Biochemist: Which surface of the target does this minibinder cover?

Structural biologist: It lies across strands rich in aromatic residues, and neighbouring loops bearing acidic ones, on an IPExxxVDY family protein from Acinetobacter. All structures and binding outcomes here are computed rather than measured.

Biochemist: The target sequence is: MKNLTPDLYAPIIPNKGAAGLSLGMRYADFLEQTGHLFIDDYLEESIFDNVWRVYEQKEFNEITQIQYNFNYCYWNDSVVLVFNGNSSELESIQLYSGYKGALFEEFHIGDKLSKIHEKFNFYFYADVHYLIDDNVYIDSDEDPALIEGVALKTDYLIEYSSTYSDHVVEQINVFKA

The 76-residue starting binder is: SYQDKLRQAKNLEQVHDFLVEHGEELVEEMMGIEDEDLEPLKRFLRILVRQLREGKRLASFDLQKFLEELFGWMNR

In silico complex, binder last:
Amino acid sequence: MKNLTPDLYAPIIPNKGAAGLSLGMRYADFLEQTGHLFIDDYLEESIFDNVWRVYEQKEFNEITQIQYNFNYCYWNDSVVLVFNGNSSELESIQLYSGYKGALFEEFHIGDKLSKIHEKFNFYFYADVHYLIDDNVYIDSDEDPALIEGVALKTDYLIEYSSTYSDHVVEQINVFKA
Amino acid sequence: SYQDKLRQAKNLEQVHDFLVEHGEELVEEMMGIEDEDLEPLKRFLRILVRQLREGKRLASFDLQKFLEELFGWMNR
Repeated sequence: MKNLTPDLYAPIIPNKGAAGLSLGMRYADFLEQTGHLFIDDYLEESIFDNVWRVYEQKEFNEITQIQYNFNYCYWNDSVVLVFNGNSSELESIQLYSGYKGALFEEFHIGDKLSKIHEKFNFYFYADVHYLIDDNVYIDSDEDPALIEGVALKTDYLIEYSSTYSDHVVEQINVFKA
Repeated sequence: SYQDKLRQAKNLEQVHDFLVEHGEELVEEMMGIEDEDLEPLKRFLRILVRQLREGKRLASFDLQKFLEELFGWMNR
């Protein structure tokens, strides 16, 4: 059956899944269940709506000498699935504009970080905001515990602060930790 | 040296294996370095190594940037 499509209203579940899809899904099973088009360049401007576009990336990083092999599956501009090319398992789900489901029943793409800050503190590293898990005790005040398997990207690539509090969430990444 | 194993890693799985085996040693070595520009890297490394000690996978949103910073430090 080749009818699997993302559920754009499904809840965002850190470390577990989003878009009605579960982390750990096998790439072969995804391909069997979907109508898809393989593409050679994810930057291709010719866009086919409502079909999975699949880009099988092999990228060598010259700084680290590490080979990165990932299979990216794009649904419009709203959902990207990232399959690990070695394990063949769905490792992360990236959610963008057009996704309507909520994180923690309350937070959505398009929300300001100040709204999320009413409930969570942030940890910022490498242009990404992680959510601090205040319910986990740690021995050091300098090393927070993070809520596992979710992270945010915003329209500004700078750290949330009292001065820069109106960042808008443009991407939510759900990943296996 | 154990750092040579990391420099020889060719994929993320080998990086994961290195950090499971030697991550705490790497953290201890980096904590001895006085360099303000390395403080974000040191902290993120400590967080990741704690995750691995808890039996979790090496996964974060942007491991490539983290590894570029880590390898940049090791190669100085």

The first trial changes the binder's fourth helix with Phe71Thr, where the ring rests on target Thr64 and Ile66. Would that mature affinity?

Structural biologist: No, predicted affinity stays flat. Threonine touches target Ile63 and Thr64, so the ring seems dispensable. The start remains the incumbent, the best design so far, and only an improvement replaces it as the base for later trials.

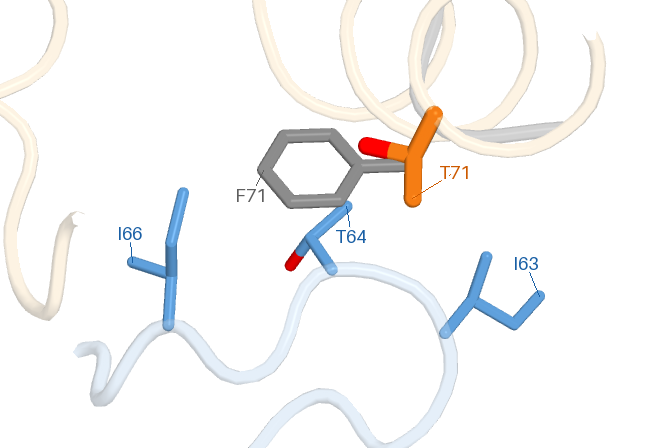
Phe71Thr beside target Ile63, Thr64 and Ile66, with the old side chain gray, the new orange and target residues blue. Only one of the repeated predictions is pictured each time, with dashes for its possible hydrogen bonds; some don't hold up in repeat predictions, and the text doesn't count them.

Biochemist: In Glu13Tyr/Arg46Asn, the glutamate hydrogen-bonds to target Asn86 and the arginine forms a salt bridge with target Asp143. How does the variant compare?

Structural biologist: It is predicted to bind far worse. The tyrosine only grazes the target, and the asparagine offers Asp143 a hydrogen bond without a complementary charge. Either loss could be responsible.

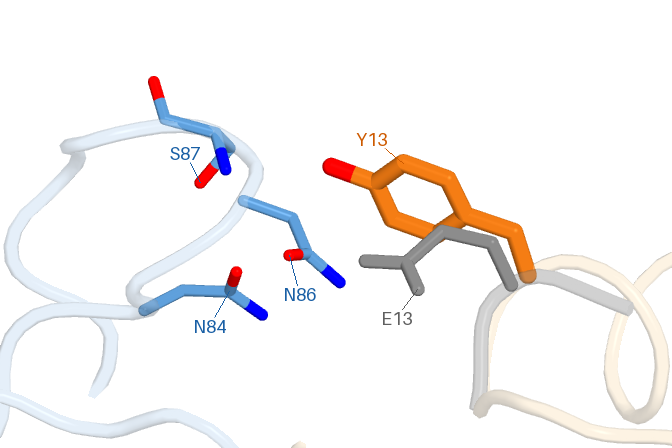
Glu13Tyr near target Asn84, Asn86 and Ser87.

Biochemist: Binder Lys65 leans on target Ala126, while binder Leu67 skims target Thr64, Ile66 and Tyr68. Is Lys65Asn/Leu67Lys likely to reinforce the interaction?

Structural biologist: No, the prediction leaves it as is. Asparagine still meets Ala126, and the new lysine bonds to the Thr64 backbone. Binder Glu68 loses its hydrogen bond to target Asn61, so gains and losses may cancel.

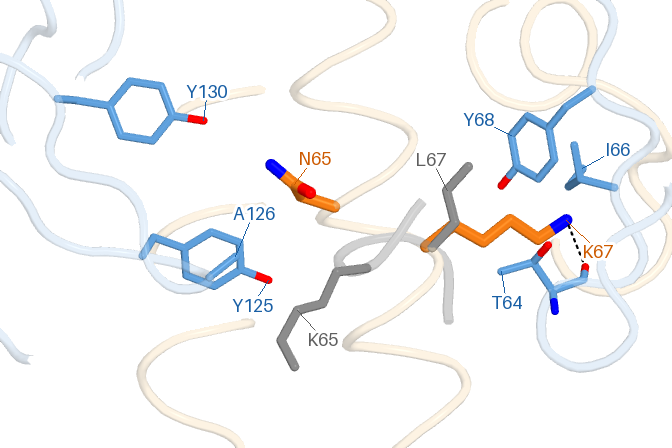
Lys65Asn/Leu67Lys with target Thr64, Ile66 and Ala126.

Biochemist: Ser60Met replaces a fourth-helix serine that has no lasting target contact. Is this variant worse?

Structural biologist: No, its computed binding is equivalent. Methionine reaches target Tyr125, but that contact apparently adds little.

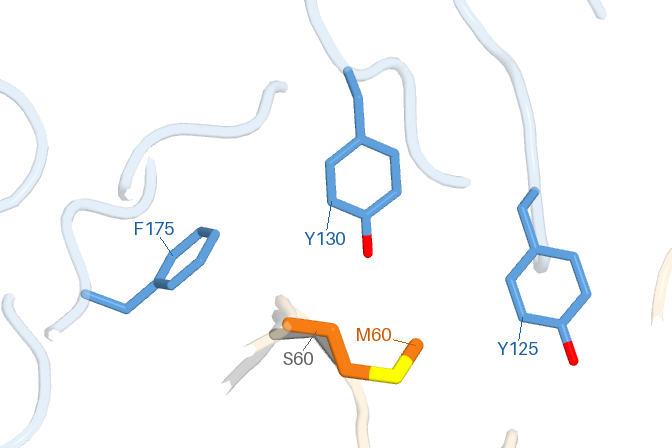
Ser60Met near target Tyr125, Tyr130 and Phe175.

Biochemist: Would Phe61Thr/Glu69Met mature affinity? In that same helix, the phenylalanine nestles against target Val128, Ala151, Lys153, Gln171 and Asn173, and the glutamate hydrogen-bonds to target Tyr125.

Structural biologist: No, it sharply erodes predicted affinity. Threonine merely brushes Asn173, and methionine lies against Tyr125 without the hydrogen bond. Threonine is probably too small to fill the ring's place, though the two changes are not separated.

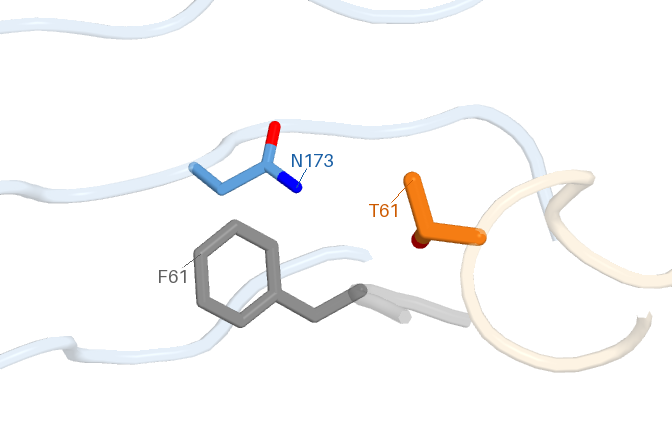
Phe61Thr near target Asn173, with the old binder laid onto the new pose.

Biochemist: How does the binder compare after Ser60Asn, at the serine that lacks a steady partner?

Structural biologist: It is predicted to bind better, and becomes the incumbent. Asparagine settles against target Phe70 and Glu91. Since methionine goes toward target Tyr125 without benefit, a compact polar group may be a better fit for this partly aromatic, partly acidic spot.

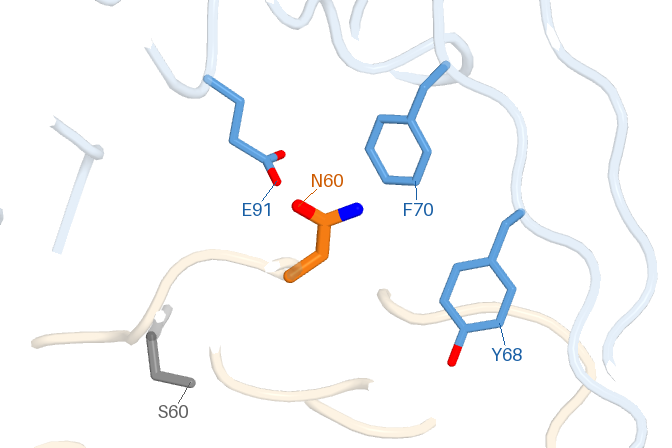
Ser60Asn with target Tyr68, Phe70 and Glu91, the old binder overlaid on the new pose.

Biochemist: Is Ile47Leu/Leu58Phe likely to reinforce binding? The third-helix isoleucine contacts target Tyr123, Pro144 and Leu146, while the loop leucine has no steady partner.

Structural biologist: No, the prediction is that it undermines binding. The new leucine misses Pro144, binder Arg43 leaves Tyr123, and the phenylalanine finds no lasting contact. Isoleucine's branching may suit this hydrophobic patch better, although the loop change could also matter.

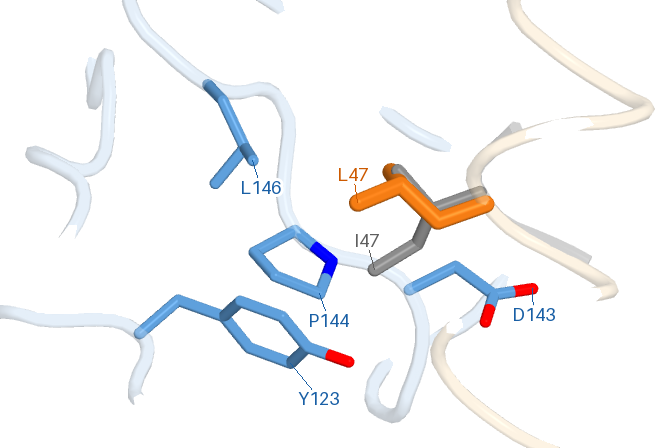
Ile47Leu with target Tyr123, Pro144 and Leu146.

Biochemist: Pro40Met/Ala59Glu alters a proline on target Tyr125 and a loop alanine on target Phe175. Is it worse than the incumbent?

Structural biologist: Yes, predicted binding is far worse. Methionine keeps the Tyr125 contact, while glutamate lies against Phe175 and hydrogen-bonds to target Asn173. That bond may not repay the cost of stripping water from a charge, but replacing proline could also reshape the third helix.

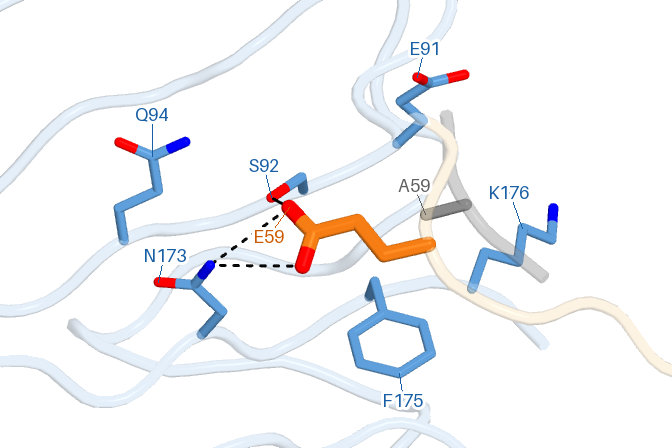
Ala59Glu among target Glu91, Asn173 and Phe175.

Biochemist: Would Lys10Gly/Asn60Arg count as affinity-maturing? The lysine pairs backbone to backbone with target Gln67, and the asparagine touches target Phe70 and Glu91.

Structural biologist: No, modelled affinity falls. Glycine preserves the backbone bond, and arginine gains a salt bridge to target Glu59 and a hydrogen bond to target Tyr72. These contacts don't explain the decline.

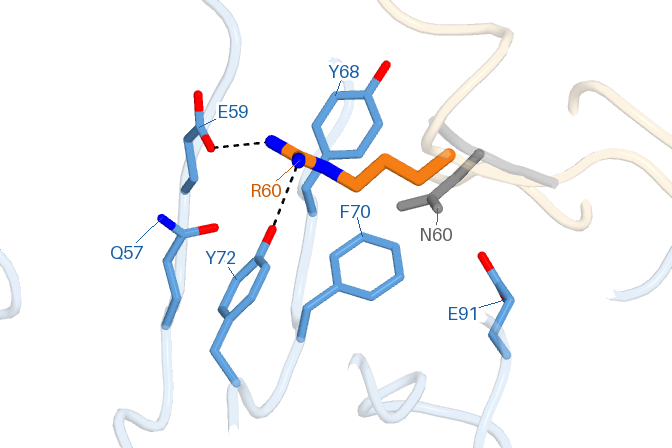
Asn60Arg with target Glu59, Phe70, Tyr72 and Glu91.

Biochemist: In Lys5Arg/Leu41Ile, the first-helix lysine has no steady target contact and the third-helix leucine just grazes target Tyr125. How does this compare?

Structural biologist: It is predicted to bind far better, and both changes carry forward. Neither new residue gains a contact, so there is no direct explanation. Elsewhere, binder Phe61 trades target Val128 for Tyr130, and binder Lys65 gains target Tyr125 and Val128. The helices may settle differently, but neither change can be credited alone.

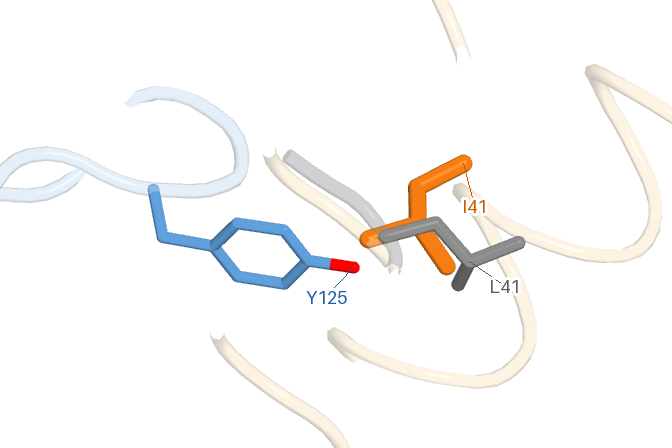
Leu41Ile beside target Tyr125.

Biochemist: Binder Lys65 now lies on target Tyr125, Ala126 and Val128, and binder Leu67 on target Thr64. Is Lys65Leu/Leu67Val likely to reinforce the interaction?

Structural biologist: Yes, it is reinforced in the prediction, and this becomes the incumbent. Leucine keeps all three of lysine's partners, while valine hardly reaches the target. Binder Phe61 regains Val128, and binder Arg7 bonds to the backbone of target Ile63. A largely nonpolar patch plausibly prefers leucine to lysine or asparagine, though valine may contribute.

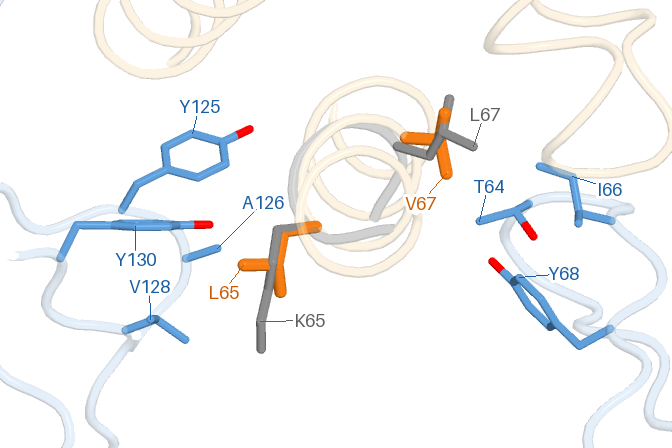
Lys65Leu/Leu67Val with target Thr64, Tyr125, Ala126 and Val128.

Biochemist: Is Phe61Leu/Asp62Trp worse? The phenylalanine currently contacts target Val128, Ala151, Asn173 and Phe175, and the aspartate hydrogen-bonds to target Tyr130.

Structural biologist: Yes, computed binding is worse. Leucine retains only Phe175. Tryptophan spreads over target Tyr130, Leu146 and Phe175 but gives up the hydrogen bond. Bulk next door apparently cannot make up for those losses.

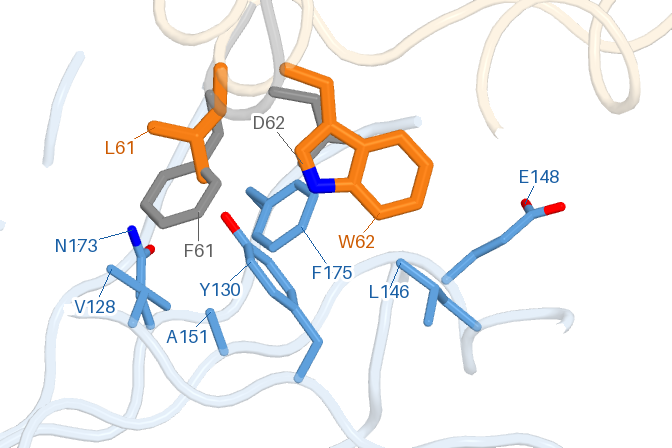
Phe61Leu/Asp62Trp with target Val128, Tyr130, Leu146 and Phe175.

Biochemist: Would Lys56Arg/Glu69Leu mature affinity? The loop lysine forms a salt bridge with target Glu148, and the glutamate rests against target Tyr125 and Ala126.

Structural biologist: No, expected affinity is about level. Arginine preserves the bridge and leucine touches the same pair, suggesting that either positive residue serves at binder position 56 and that position 69 needs no charge.

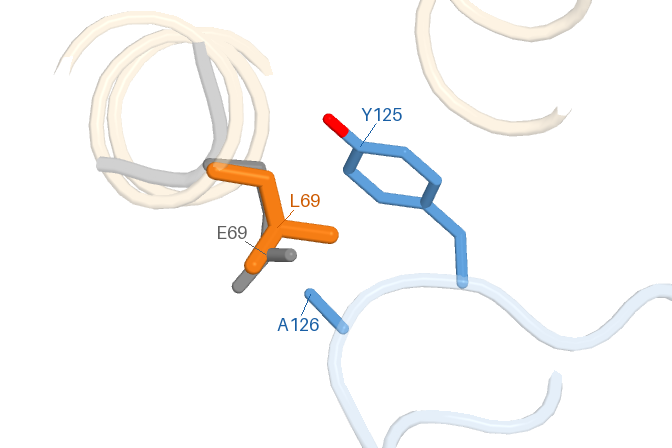
Glu69Leu beside target Tyr125 and Ala126.

Biochemist: The binder's third helix sets Phe44 against target Tyr123, Tyr125 and Tyr130. How does Phe44Leu compare with the incumbent?

Structural biologist: It is predicted to bind far worse. Leucine reaches only Tyr125. As this is the sole change, the cost belongs to this position, probably because a broad aromatic ring can span three tyrosines and leucine cannot.

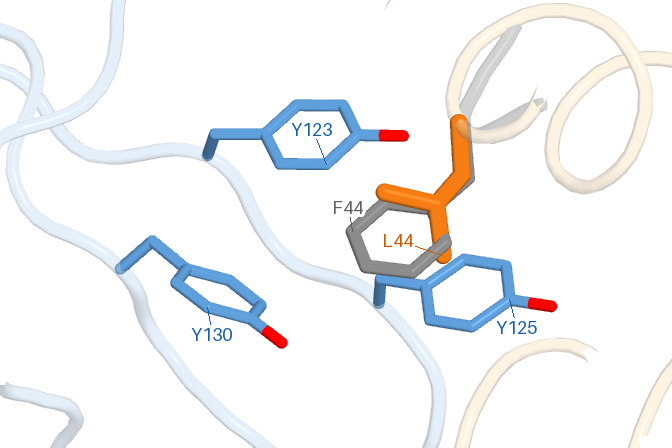
Phe44Leu with target Tyr123, Tyr125 and Tyr130.

Biochemist: Is Phe61Leu/Asn75Tyr likely to strengthen the interaction? The ring sits on target Val128, Ala151, Asn173 and Phe175, and the asparagine bonds to the backbone of target Ile63.

Structural biologist: No, the modelled interaction weakens. Leucine again holds only Phe175, and tyrosine touches Ile63 without the bond. All three variants that remove binder Phe61 fare worse, which implicates the ring, although each carries a second change.

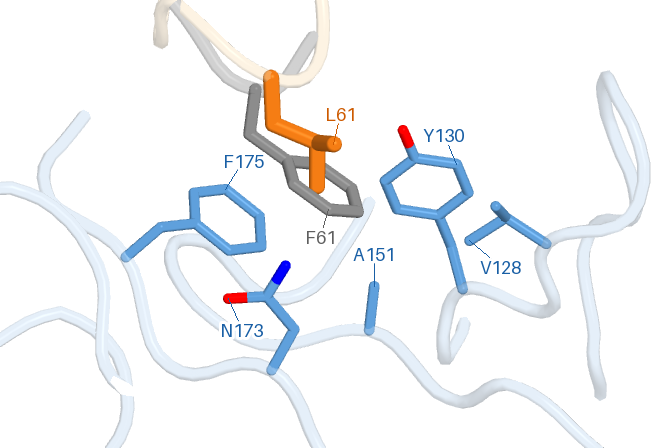
Phe61Leu with target Val128, Ala151, Asn173 and Phe175.

Biochemist: In Ile41Leu/Ala59Ile, the isoleucine being replaced skims target Tyr125 and the alanine meets target Phe175. Is this variant worse?

Structural biologist: Yes, predicted binding is much worse. The restored leucine still only skims Tyr125, while the new isoleucine contacts target Glu91, Phe175 and Lys176. Both larger replacements for alanine accompany steep declines, so space may be tight, but this trial also undoes half of an earlier favorable pair.

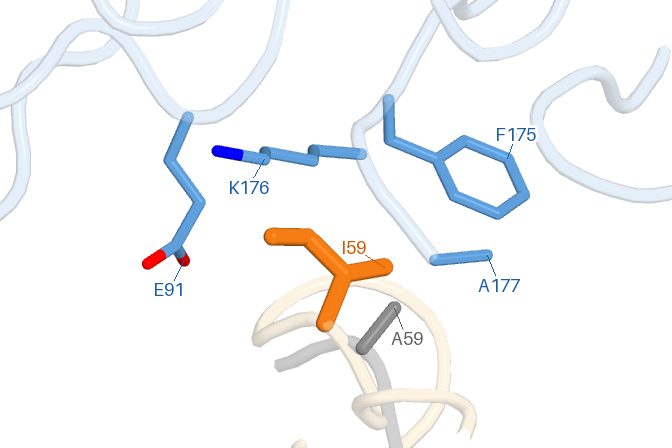
Ala59Ile with target Glu91, Phe175 and Lys176.

Biochemist: Would Arg7Gln/Val67Met mature affinity? The arginine bonds to the backbone of target Ile63 and Thr64, and the valine lightly brushes target Thr64 and Tyr68.

Structural biologist: No, computed affinity hardly moves. Glutamine has no steady partner, while methionine reaches target Ile66. Either the arginine's bonds matter little or the new packing offsets their loss.

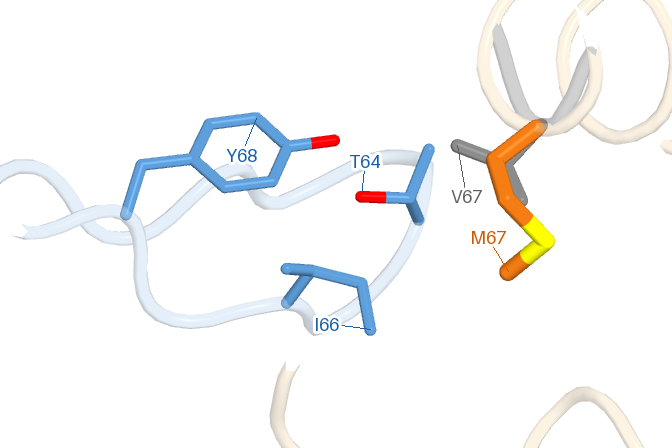
Val67Met near target Thr64, Ile66 and Tyr68.

Biochemist: How does the binder compare following Pro40Phe/Arg50Trp? The proline lies on target Tyr125, and the arginine hydrogen-bonds to the backbone of target Asp143 and Pro144.

Structural biologist: It is predicted to bind far worse. The variant cannot be placed reliably on the target, so its contacts are unknown. Losing the arginine's bonds or accommodating two bulky rings could be the cause, but that is conjecture.

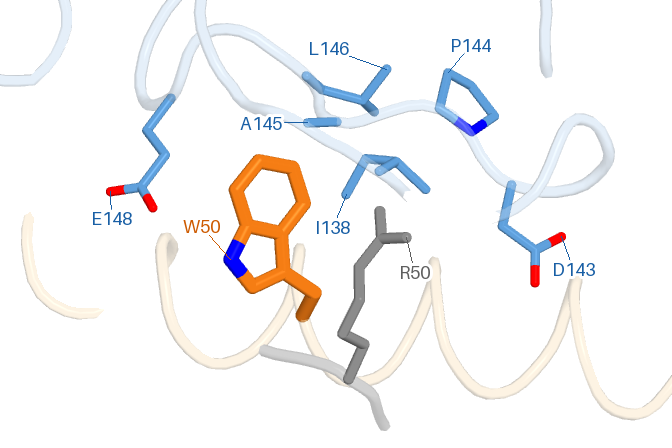
Arg50Trp near target Asp143 and Pro144, with the variant laid onto the earlier design's pose.

Biochemist: Which design ranks highest overall?

Structural biologist: The one carrying Lys5Arg/Leu41Ile/Ser60Asn/Lys65Leu/Leu67Val. It has a confidently modelled interface and is predicted to bind far better than the start.

Its sequence is: SYQDRLRQAKNLEQVHDFLVEHGEELVEEMMGIEDEDLEPIKRFLRILVRQLREGKRLANFDLQLFVEELFGWMNR

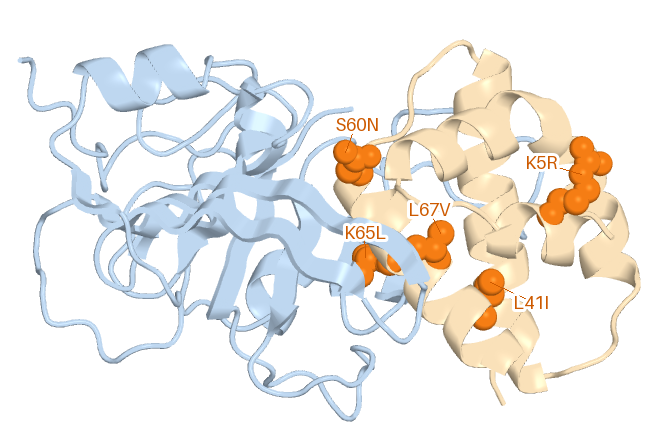
The final complex, with the target pale blue, the binder pale orange and side chains that differ from the start as orange spheres.

Biochemist: So what does this target want from a binder?

Structural biologist: The predictions favor two aromatic anchors: binder Phe44 among target Tyr123, Tyr125 and Tyr130, and binder Phe61 against target Val128, Ala151, Asn173 and Phe175. They also favor a compact polar asparagine at binder position 60, beside target Glu91. Of these, positions 44 and 60 have the support of single changes.

Paired changes suggest nonpolar packing around the anchors, with the binder's Ile47 and Leu65, and a small alanine at position 59. The binder's Arg5 with Ile41, and Val67 with Leu65, are best kept as pairs, since their separate effects are unknown. Along the target's acidic loop, the preferred design has binder Arg43 and Arg46 pairing with target Asp143, binder Arg50 holding the loop's backbone, and a positive residue at binder position 56 facing target Glu148.

Binder positions 69 and 71 look tolerant. The predictions argue against shrinking either anchor and, less certainly, against enlarging binder Ala59 or replacing binder Pro40, Arg46 or Arg50. They give no reason to add bulk simply to touch more of the target.